# Side-chain edits in a minibinder for a Sordariales PCI domain-containing protein

A tryptophan midway along an extended helix is the landmark of this site on the target, a PCI domain-containing protein from Sordariales. Leucines line the same helical face, which is preceded by a loop, with helices from the start of the chain nearby.

Target sequence: MEQAKALNALEPFLALSKSATSPRAAADLVVRATSAPNTYIFTELLQTPQIQALALSDEFSPYLTLLRIFCHGTYSSYLSTPGLPELNDAQRLKLRQLSLLTLAKKDGSSSNGASPALDYASLQKALDLPSRQALEELVISAIYAGLIKAQLNPKASRVQIDSVSPLRDVAPTTISSLLSSLKAWAGRCDATLESLSCQMTQLRAEADRRAARAAARAREVDALVEKEKTAVTSPQGQQAQQSQTSPVAAARRGTK

Starting binder, 63 residues: SPHFGSPEGRYETTRALRQDIADVIDVVERAIDALDAGDDDTAVELIIQVLKMLRMIHAKFGV

Predicted complex (target, then binder):
Amino acid sequence: MEQAKALNALEPFLALSKSATSPRAAADLVVRATSAPNTYIFTELLQTPQIQALALSDEFSPYLTLLRIFCHGTYSSYLSTPGLPELNDAQRLKLRQLSLLTLAKKDGSSSNGASPALDYASLQKALDLPSRQALEELVISAIYAGLIKAQLNPKASRVQIDSVSPLRDVAPTTISSLLSSLKAWAGRCDATLESLSCQMTQLRAEADRRAARAAARAREVDALVEKEKTAVTSPQGQQAQQSQTSPVAAARRGTK
Amino acid sequence: SPHFGSPEGRYETTRALRQDIADVIDVVERAIDALDAGDDDTAVELIIQVLKMLRMIHAKFGV
């Protein structure tokens, strides 16, 4: 649902792109789309011929580069790339929010069930935020926008990430990293399956050994009872052994 | 007795997860092929599919 909503939010800008035949109109469209509320996925707009044509204009080609950064980059990418247009406040907020999504996923060194926790100082540096208050406001805005589920821990100066919405496009370099991570995850599953298979084999083998011991004991009991029957039916041993109610005879009644 | 914590139950859950991961890997590889071929429209569609599949895995298994 959220992904369909995000794609639908781009639809007005896709429609407008068909009439954005001048470089200035296309550049204005980039600004409007990246400023728009609830719009976080831009790859389809990036691929339109009108937006791609920005590459032919020296004056407006920085807007094409800017849109690429909104697709796959970070706020740090923006700061480190010279010649880009200045962002308005809505664009700065959005790029910082998108960068937070990337940073929350990149701190995936917390593999397997541990919730990642991100340090305030590291986040402030990566997002170019001047204060911890500004960082907390950004994280709260991302939570309210439904981009992440997280909790602030001001005492420890950390952000606890519970989940990250998969609303961000994947860059070519990150898609290779994603593939590697998926293959590693599959390998861990394979190791777990092998371990569980060994456990089930061991449990079955132990059950088989217990059944074999019980069967051997039952045969021993039956042989002993049959020996007593033979002794009882023979003239020599009949009397003394008949008077004993041994536990062996009770066990032979073979309840299950 | 069979329950979620039993080796049999954990095996079936892990096998189901492994199968879903294999499906995601296939789509990611197709997205990479499309990017390498310059077919950006196909690559966009496949990446969106990958994101949807990852959300489904997250919902099913809590991962």
């Amino acid at each position: 649902m959220e992904q369909a909503k995000a794609l639908n939010a781009l639809e007005p800008f896709l429609a407008l792109s068909k009439s954005a035949t001048s470089p200035r109109a296309a550049a204005d469209l980039v600004v409007r789309a990246t400023s728009a509320p609830n719009t976080y996925i831009f790859t389809e707009l990036l691929q339109t011929p009108q937006i791609q044509a920005l590459a032919l204009s020296d004056e407006f080609s920085p807007y094409l580069t800017l849109l690429r950064i909104f697709c796959h980059g970070t706020y740090s990418s923006y700061l480190s790339t010279p010649g880009l247009p200045e962002l308005n406040d809505a664009q700065r907020l959005k790029l910082r929010q998108l960068s937070l999504l990337t940073l929350a996923k990149k701190d995936g060194s917390s593999s397997n069930g541990a919730s990642p926790a991100l340090d305030y100082a590291s986040l402030q540096k990566a997002l170019d935020l001047p204060s911890r208050q500004a960082l907390e406001e950004l994280v709260i805005s991302a939570i309210y926008a439904g981009l992440i589920k997280a909790q602030l821990n001001p005492k420890a100066s950390r952000v606890q990430i519970d989940s990250v919405s998969p609303l961000r496009d994947v860059a070519p370099t990150t898609i290779s990293s994603l593939l590697s991570s998926l293959k590693a995850w599959a390998g861990r599953c394979d190791a777990t399956l092998e371990s569980l298979s060994c456990q089930m084999t061991q449990l079955r083998a132990e059950a088989d050994r217990r059944a074999a011991r019980a069967a051997a004991r039952a045969r021993e009991v039956d042989a002993l009872v049959e020996k007593e029957k033979t002794a009882v039916t023979s003239p020599q041993g009949q009397q003394a052994q008949q008077s004993q109610t041994s536990p062996v005879a009770a066990a032979r009644r073979g309840t299950k | 007795s069979p329950h979620f914590g039993s080796p049999e139950g954990r095996y079936e859950t892990t096998r189901a997860l492994r199968q879903d991961i294999a499906d995601v890997i296939d789509v990611v590889e197709r997205a990479i092929d499309a990017l390498d071929a310059g077919d950006d429209d196909t690559a966009v569609e496949l990446i969106i599919q990958v994101l949807k599949m990852l959300r489904m895995i997250h919902a099913k298994f809590g991962v």

The binder has two helices. Helix 1 follows the target from P172 to M200, placing its own L17 and I21 against the tryptophan, W185. Binder R18 and E29 form salt bridges with target D190 and K183, respectively. Helix 2 reaches both W185 and the target loop at P166 and V170.

All structures and outcomes here are computed predictions rather than measurements, and real binding may differ. Every edit is to the binder, and each mutant is compared with the baseline, the best design up to that point.

## 1. T14V

T14V leaves the modelled interface essentially unchanged and is not kept. Threonine and valine are similar in shape, and from helix 1 both rest against target C189, T192 and L193. The threonine hydroxyl therefore seems to contribute little.

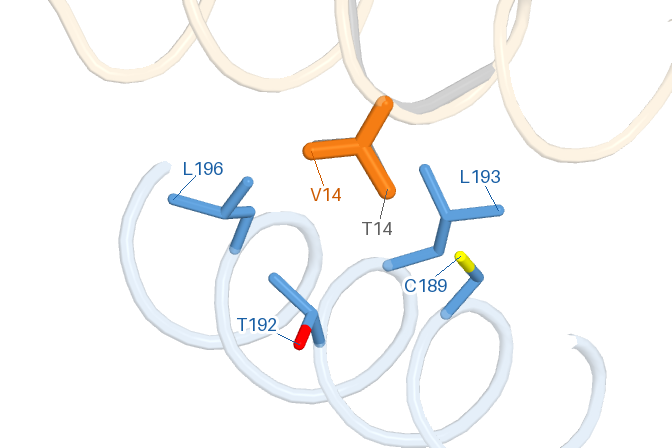
T14V near target C189, T192, L193 and L196, with the old binder overlaid on the new pose (old side chain gray, new one orange, target residues blue). Throughout, dashed lines are the polar contacts of just the one model drawn; the text follows the consensus of the predictions, so the two can differ.

## 2. F4P, I47R and A59I

With F4P, I47R and A59I, the modelled interface improves, and this mutant becomes the baseline. In helix 2, isoleucine 47 touches target V170 and I175, whereas arginine lies along P172 and I175 and hydrogen-bonds to the V170 backbone. Arginine suits such a loop because its long stem can cover nonpolar groups while its tip reaches a carbonyl.

Binder I59 meets target Q3, where alanine has no lasting contact, and binder L51 gains target R168. Loop position 4 has no consistent partner before or after. This comparison cannot apportion the gain among the edits.

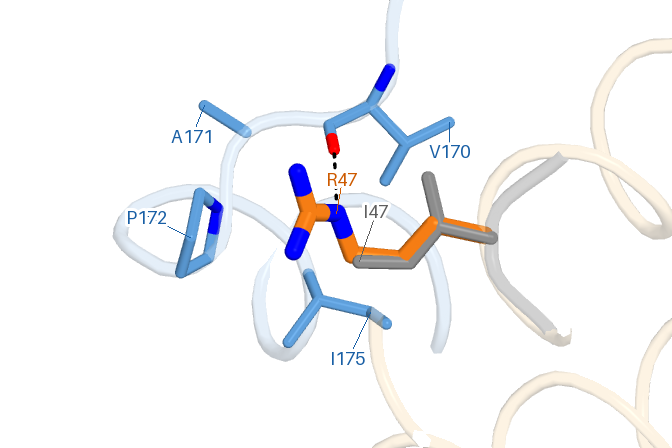
I47R beside target V170, A171, P172 and I175, with the old binder overlaid on the new pose.

## 3. L17V, R47Y and R55W

The mutant carrying L17V, R47Y and R55W is predicted to bind more weakly, so the baseline stands. In helix 1, the shorter valine keeps target W185 but loses C189. Tyrosine 47 preserves the bond to the target V170 backbone but gives up P172 and I175. At position 55 in helix 2, tryptophan stays on target L7 and trades I41 and P166 for A6 and L167.

Binder H58 gains a hydrogen bond to the target G146 backbone, while helix 1 loses contacts with target P172, L182 and Q199. These scattered changes suggest a shift in how the binder sits, with no single edit clearly responsible.

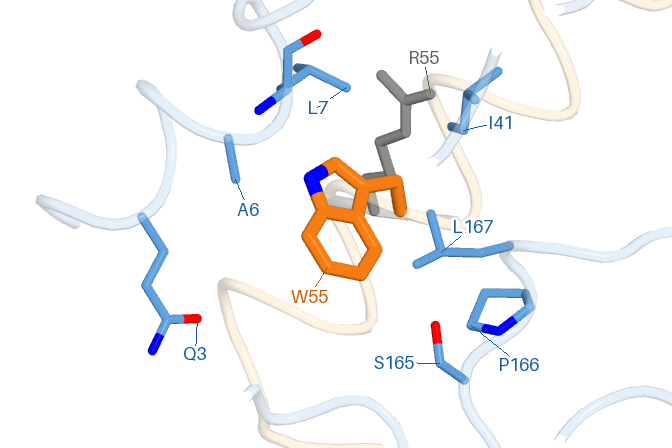
R55W among target A6, L7, I41, P166 and L167.

## 4. E8A

The predicted effect of E8A is neutral, and glutamate stays. Near the start of helix 1, the glutamate leans on target M200, which alanine only grazes. That peripheral contact appears dispensable.

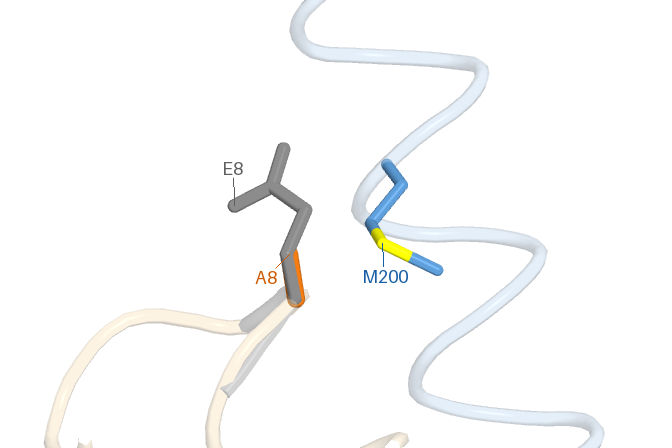
E8A next to target M200.

## 5. P7W

P7W makes no appreciable difference to predicted binding and is set aside. Proline, at the start of helix 1, touches only target M200, while tryptophan also covers L196 and Q199. However, binder E8 and Y11 lose M200, and binder R10 loses its hydrogen bond to Q199. The large ring may simply replace what its neighbors supplied.

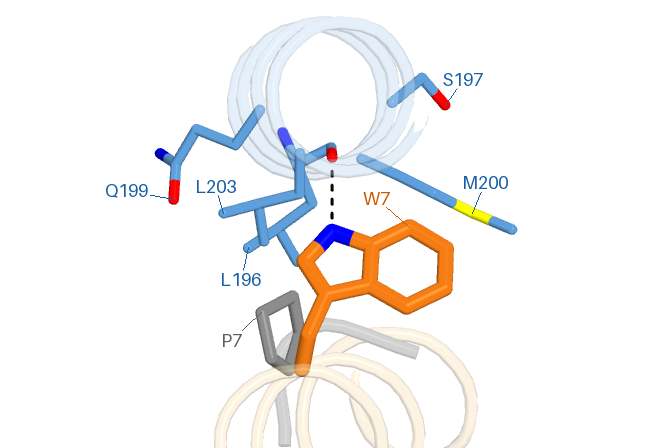
P7W with target L196, S197, Q199, M200 and L203.

## 6. L35Q

L35Q has a positive predicted effect and enters the baseline. At the far end of helix 1, leucine rests against target P172. Glutamine maintains that contact and adds a hydrogen bond to the proline's backbone, while binder R47 settles against target V170. The gain plausibly comes from an amide that can satisfy a backbone carbonyl, which leucine cannot do.

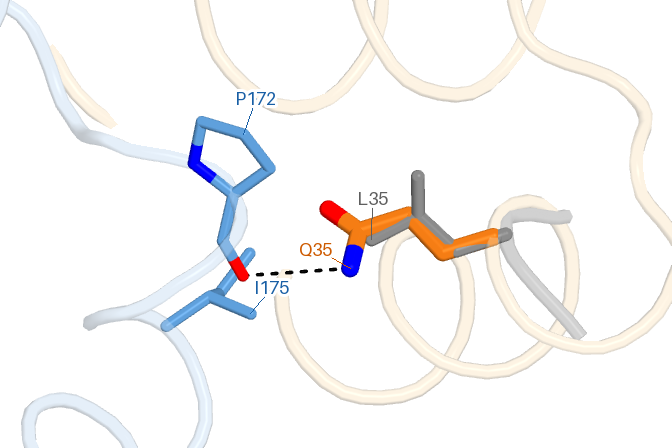
L35Q beside target P172 and I175.

## 7. R47I

When R47I restores the starting residue, the modelled interface deteriorates sharply, and arginine is retained. Isoleucine keeps target I175 but loses V170 and P172, including the backbone hydrogen bond. Binder Q35, L51 and L54 also slip away from target P172, P166 and L178, respectively.

New contacts from binder L51 to target D169 and V170, and from binder R55 to the target L7 backbone, do not compensate. In this baseline, arginine appears to seat the surrounding residues as well as holding the loop itself.

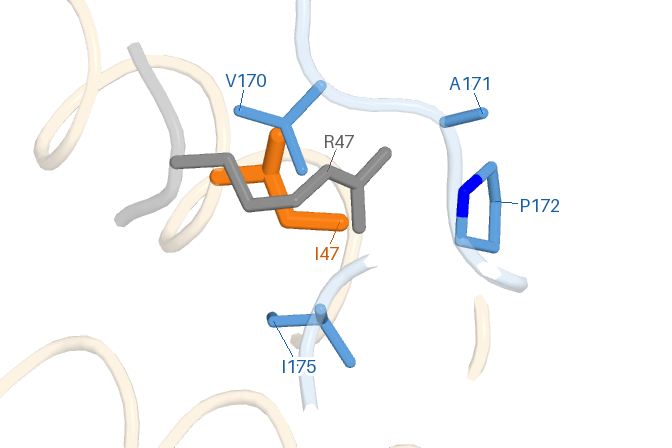
R47I near target V170, A171, P172 and I175.

## 8. Y11H, L51I and K52H

Together, Y11H, L51I and K52H have a negative predicted effect, and none is carried forward. In helix 1, histidine 11 keeps the tyrosine's contacts with target L193, L196 and M200 and adds a hydrogen bond to S197. In helix 2, position 51 stays on target I41 but moves from P166 and R168 to D169 and V170.

Histidine 52 touches target A4 but forfeits the lysine's salt bridge with E44, and binder H58 loses target Q3. The missing charge pair is a plausible cost, since histidine is shorter and mostly neutral, but it is not tested alone.

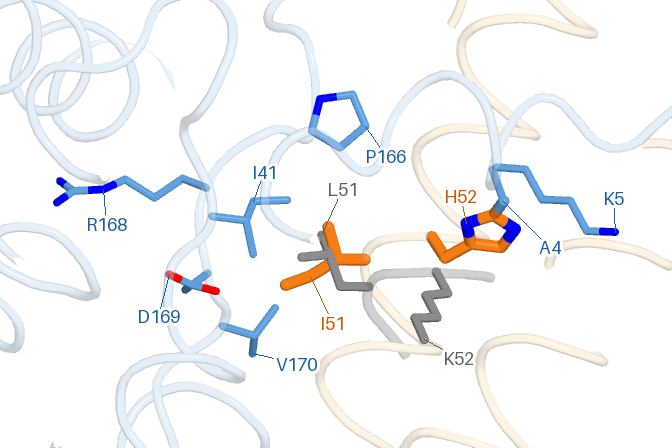
L51I and K52H among target A4, I41, P166, R168, D169 and V170.

## 9. E8G

With E8G, the binder is predicted to bind about as tightly as before, and the baseline holds. Glycine scarcely reaches target M200, while binder P7 picks up target L203. As with alanine, removing the glutamate side chain seems to cost little.

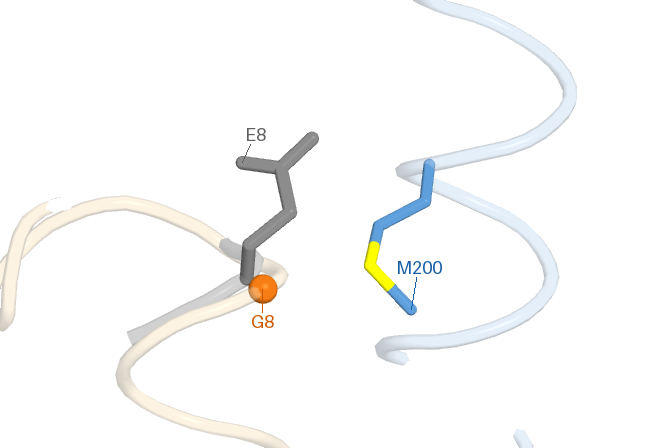
E8G next to target M200.

## 10. Y11K and L54H

The mutant with Y11K and L54H is predicted to bind more tightly and replaces the baseline. Lysine 11 loses target M200 but still lies along L193 and L196, and its amine hydrogen-bonds to S197. In helix 2, histidine 54 keeps the leucine's contact with target P166 but not L178. Binder H58 loses target Q3.

A nonpolar stem with a polar tip may suit this patch of leucines beside a serine. Still, the edits are not separated, and histidine 11 also reaches S197 in mutant 8, so that bond does not guarantee a gain.

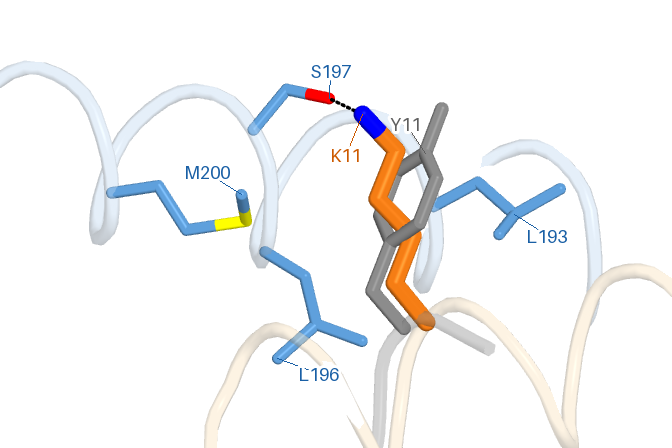
Y11K facing target L193, L196, S197 and M200.

## 11. R55I

R55I improves the modelled interface and is carried forward. Arginine hydrogen-bonds to the target Q3 backbone and touches A6, L7, P166 and L167. Isoleucine gives up the bond and A6, nestling among Q3, L7, P166 and L167.

Binder K52 and M56 now reach target L7, and binder L51 exchanges target P166 for V170. A compact hydrophobic side chain probably fits this largely nonpolar patch better and lets its helix 2 neighbors engage.

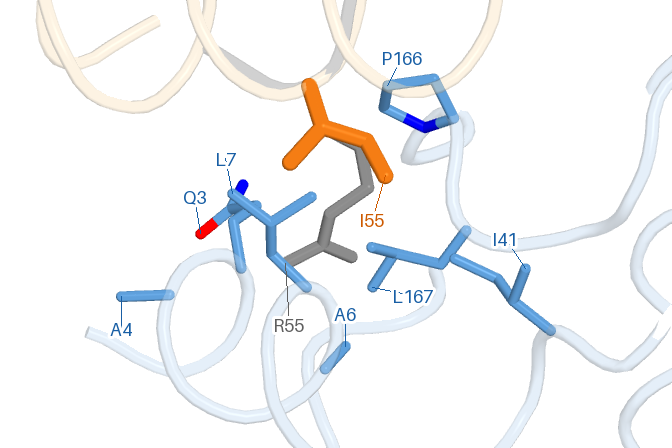
R55I among target Q3, A6, L7, P166 and L167.

## 12. T14W

After T14W, the modelled interface is neither better nor worse, so threonine remains. Tryptophan keeps target C189, T192 and L193 and extends to L196, which binder R10 then loses. As at position 7, added bulk seems only to redistribute contact.

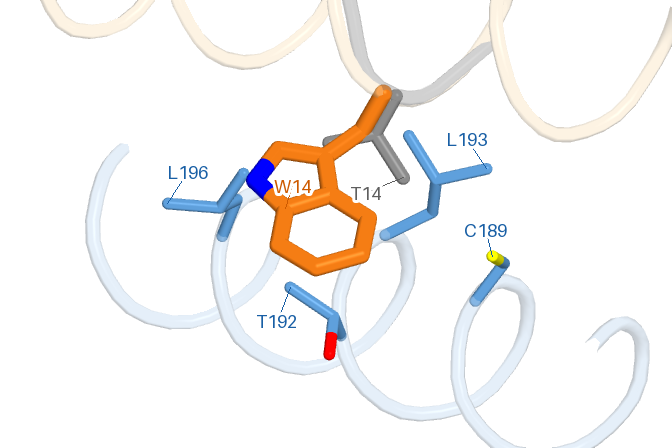
T14W against target C189, T192, L193 and L196.

## 13. E8I

E8I has no clear predicted effect and is not adopted. Isoleucine touches target M200 just as glutamate does. Taken with alanine and glycine, this suggests that position 8 is largely indifferent to size and to loss of its charge.

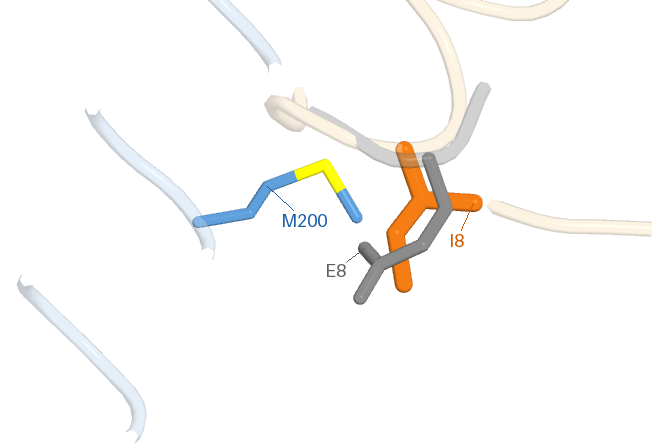
E8I next to target M200.

## 14. T14V, R47I and H54L

Combining T14V, R47I and H54L leaves predicted binding about level, and the baseline is unchanged. Valine 14 keeps target C189, T192 and L193, and leucine 54 keeps P166. Isoleucine 47 loses the backbone hydrogen bond and target I175, but this time remains against V170 and P172. Binder Q35, L51 and I55 lose close contact with target P172, V170 and Q3, respectively.

Meanwhile, binder H58 gains hydrogen bonds to target Q3 and S165, which may offset these losses. The contacts do not fully explain the contrast with mutant 7, but the value of arginine 47 evidently depends on the rest of the binder.

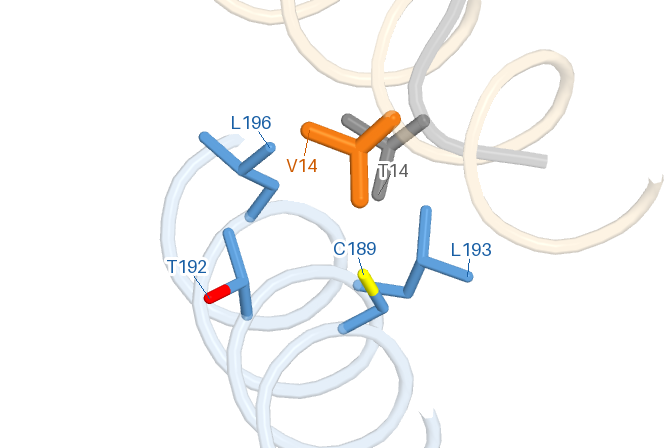
T14V beside target C189, T192, L193 and L196.

## 15. Q35R and I55A

For Q35R with I55A, the predicted effect is negligible, and neither edit is kept. Arginine 35 reproduces the glutamine's contact and backbone hydrogen bond with target P172. Alanine 55 retains only target L7, losing Q3, P166 and L167. Binder L51 moves from target R168 and V170 to D169, and binder K52 leaves target L7. Either alanine is tolerated or arginine offsets its cost.

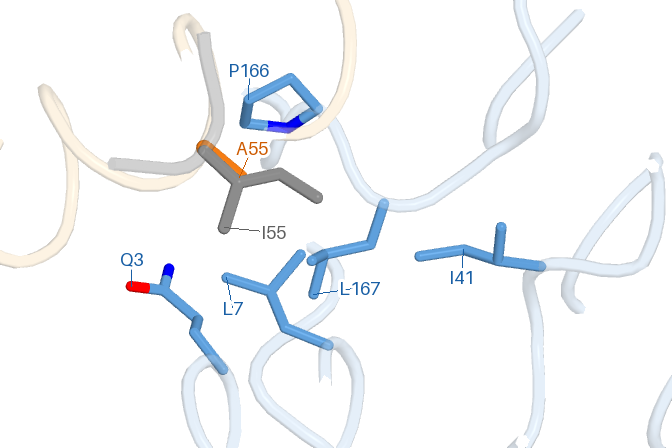
I55A among target Q3, L7, I41, P166 and L167.

## 16. I55W

With I55W, the modelled interface deteriorates, and isoleucine stays. Tryptophan keeps all of the isoleucine's partners and adds target S165 and a hydrogen bond to the Q3 backbone, while binder L51 loses target V170. The contacts alone do not explain the decline. The ring may be too bulky for helix 2 to sit well, which would also fit mutant 3.

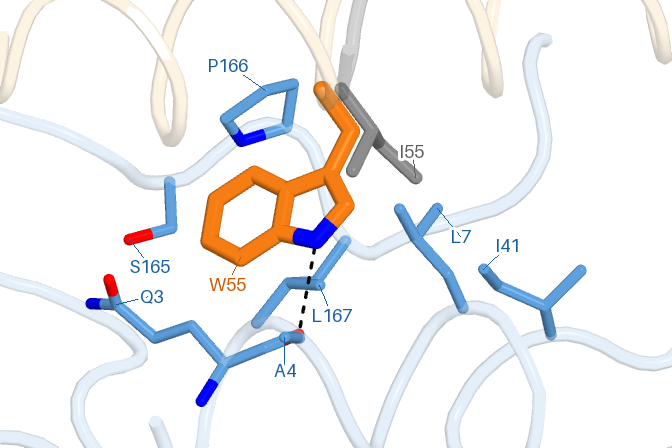
I55W among target Q3, L7, S165, P166 and L167.

## The best design and what the predictions favor

The best design is mutant 11, which carries F4P, Y11K, L35Q, I47R, L54H, R55I and A59I. Its interface is modelled with confidence and is far better than that of the start.

Final sequence: SPHPGSPEGRKETTRALRQDIADVIDVVERAIDAQDAGDDDTAVELRIQVLKMHIMIHIKFGV

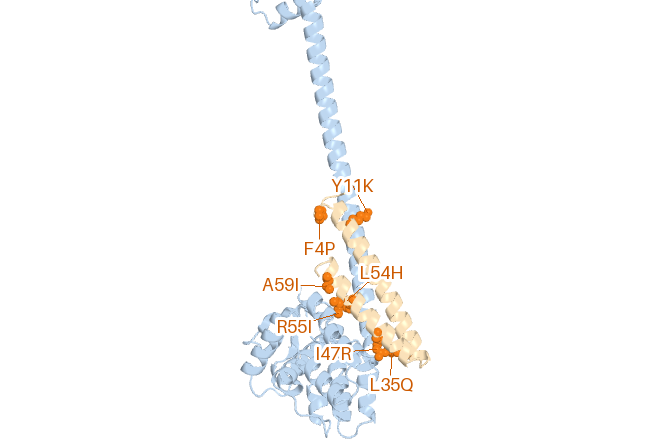
The final complex, with the target pale blue, the binder pale orange and side chains that differ from the start as orange spheres.

The predictions favor a hydrophobic stripe along the long target helix. Binder L17, I21, I57 and V63 surround target W185, and binder V24, I25, V28 and I32 cover target I175, L179 and L182. Salt bridges from binder R18, E29 and K52 complete the interface. Most of these positions are never edited, so their roles are inferred from the structure.

Around the target loop, the favored side chains donate hydrogen bonds to the backbone: glutamine, or possibly arginine, at binder position 35, and arginine at 47, whose removal is very costly in one setting and tolerated in another. Position 55 does better with isoleucine than with arginine or tryptophan, and lysine 11 with histidine 54 is favored as a pair. The edits tried at positions 7, 8 and 14 offer no predicted gain. The models argue against bulk at position 55 and, more tentatively, against shortening L17 or giving up the K52 salt bridge.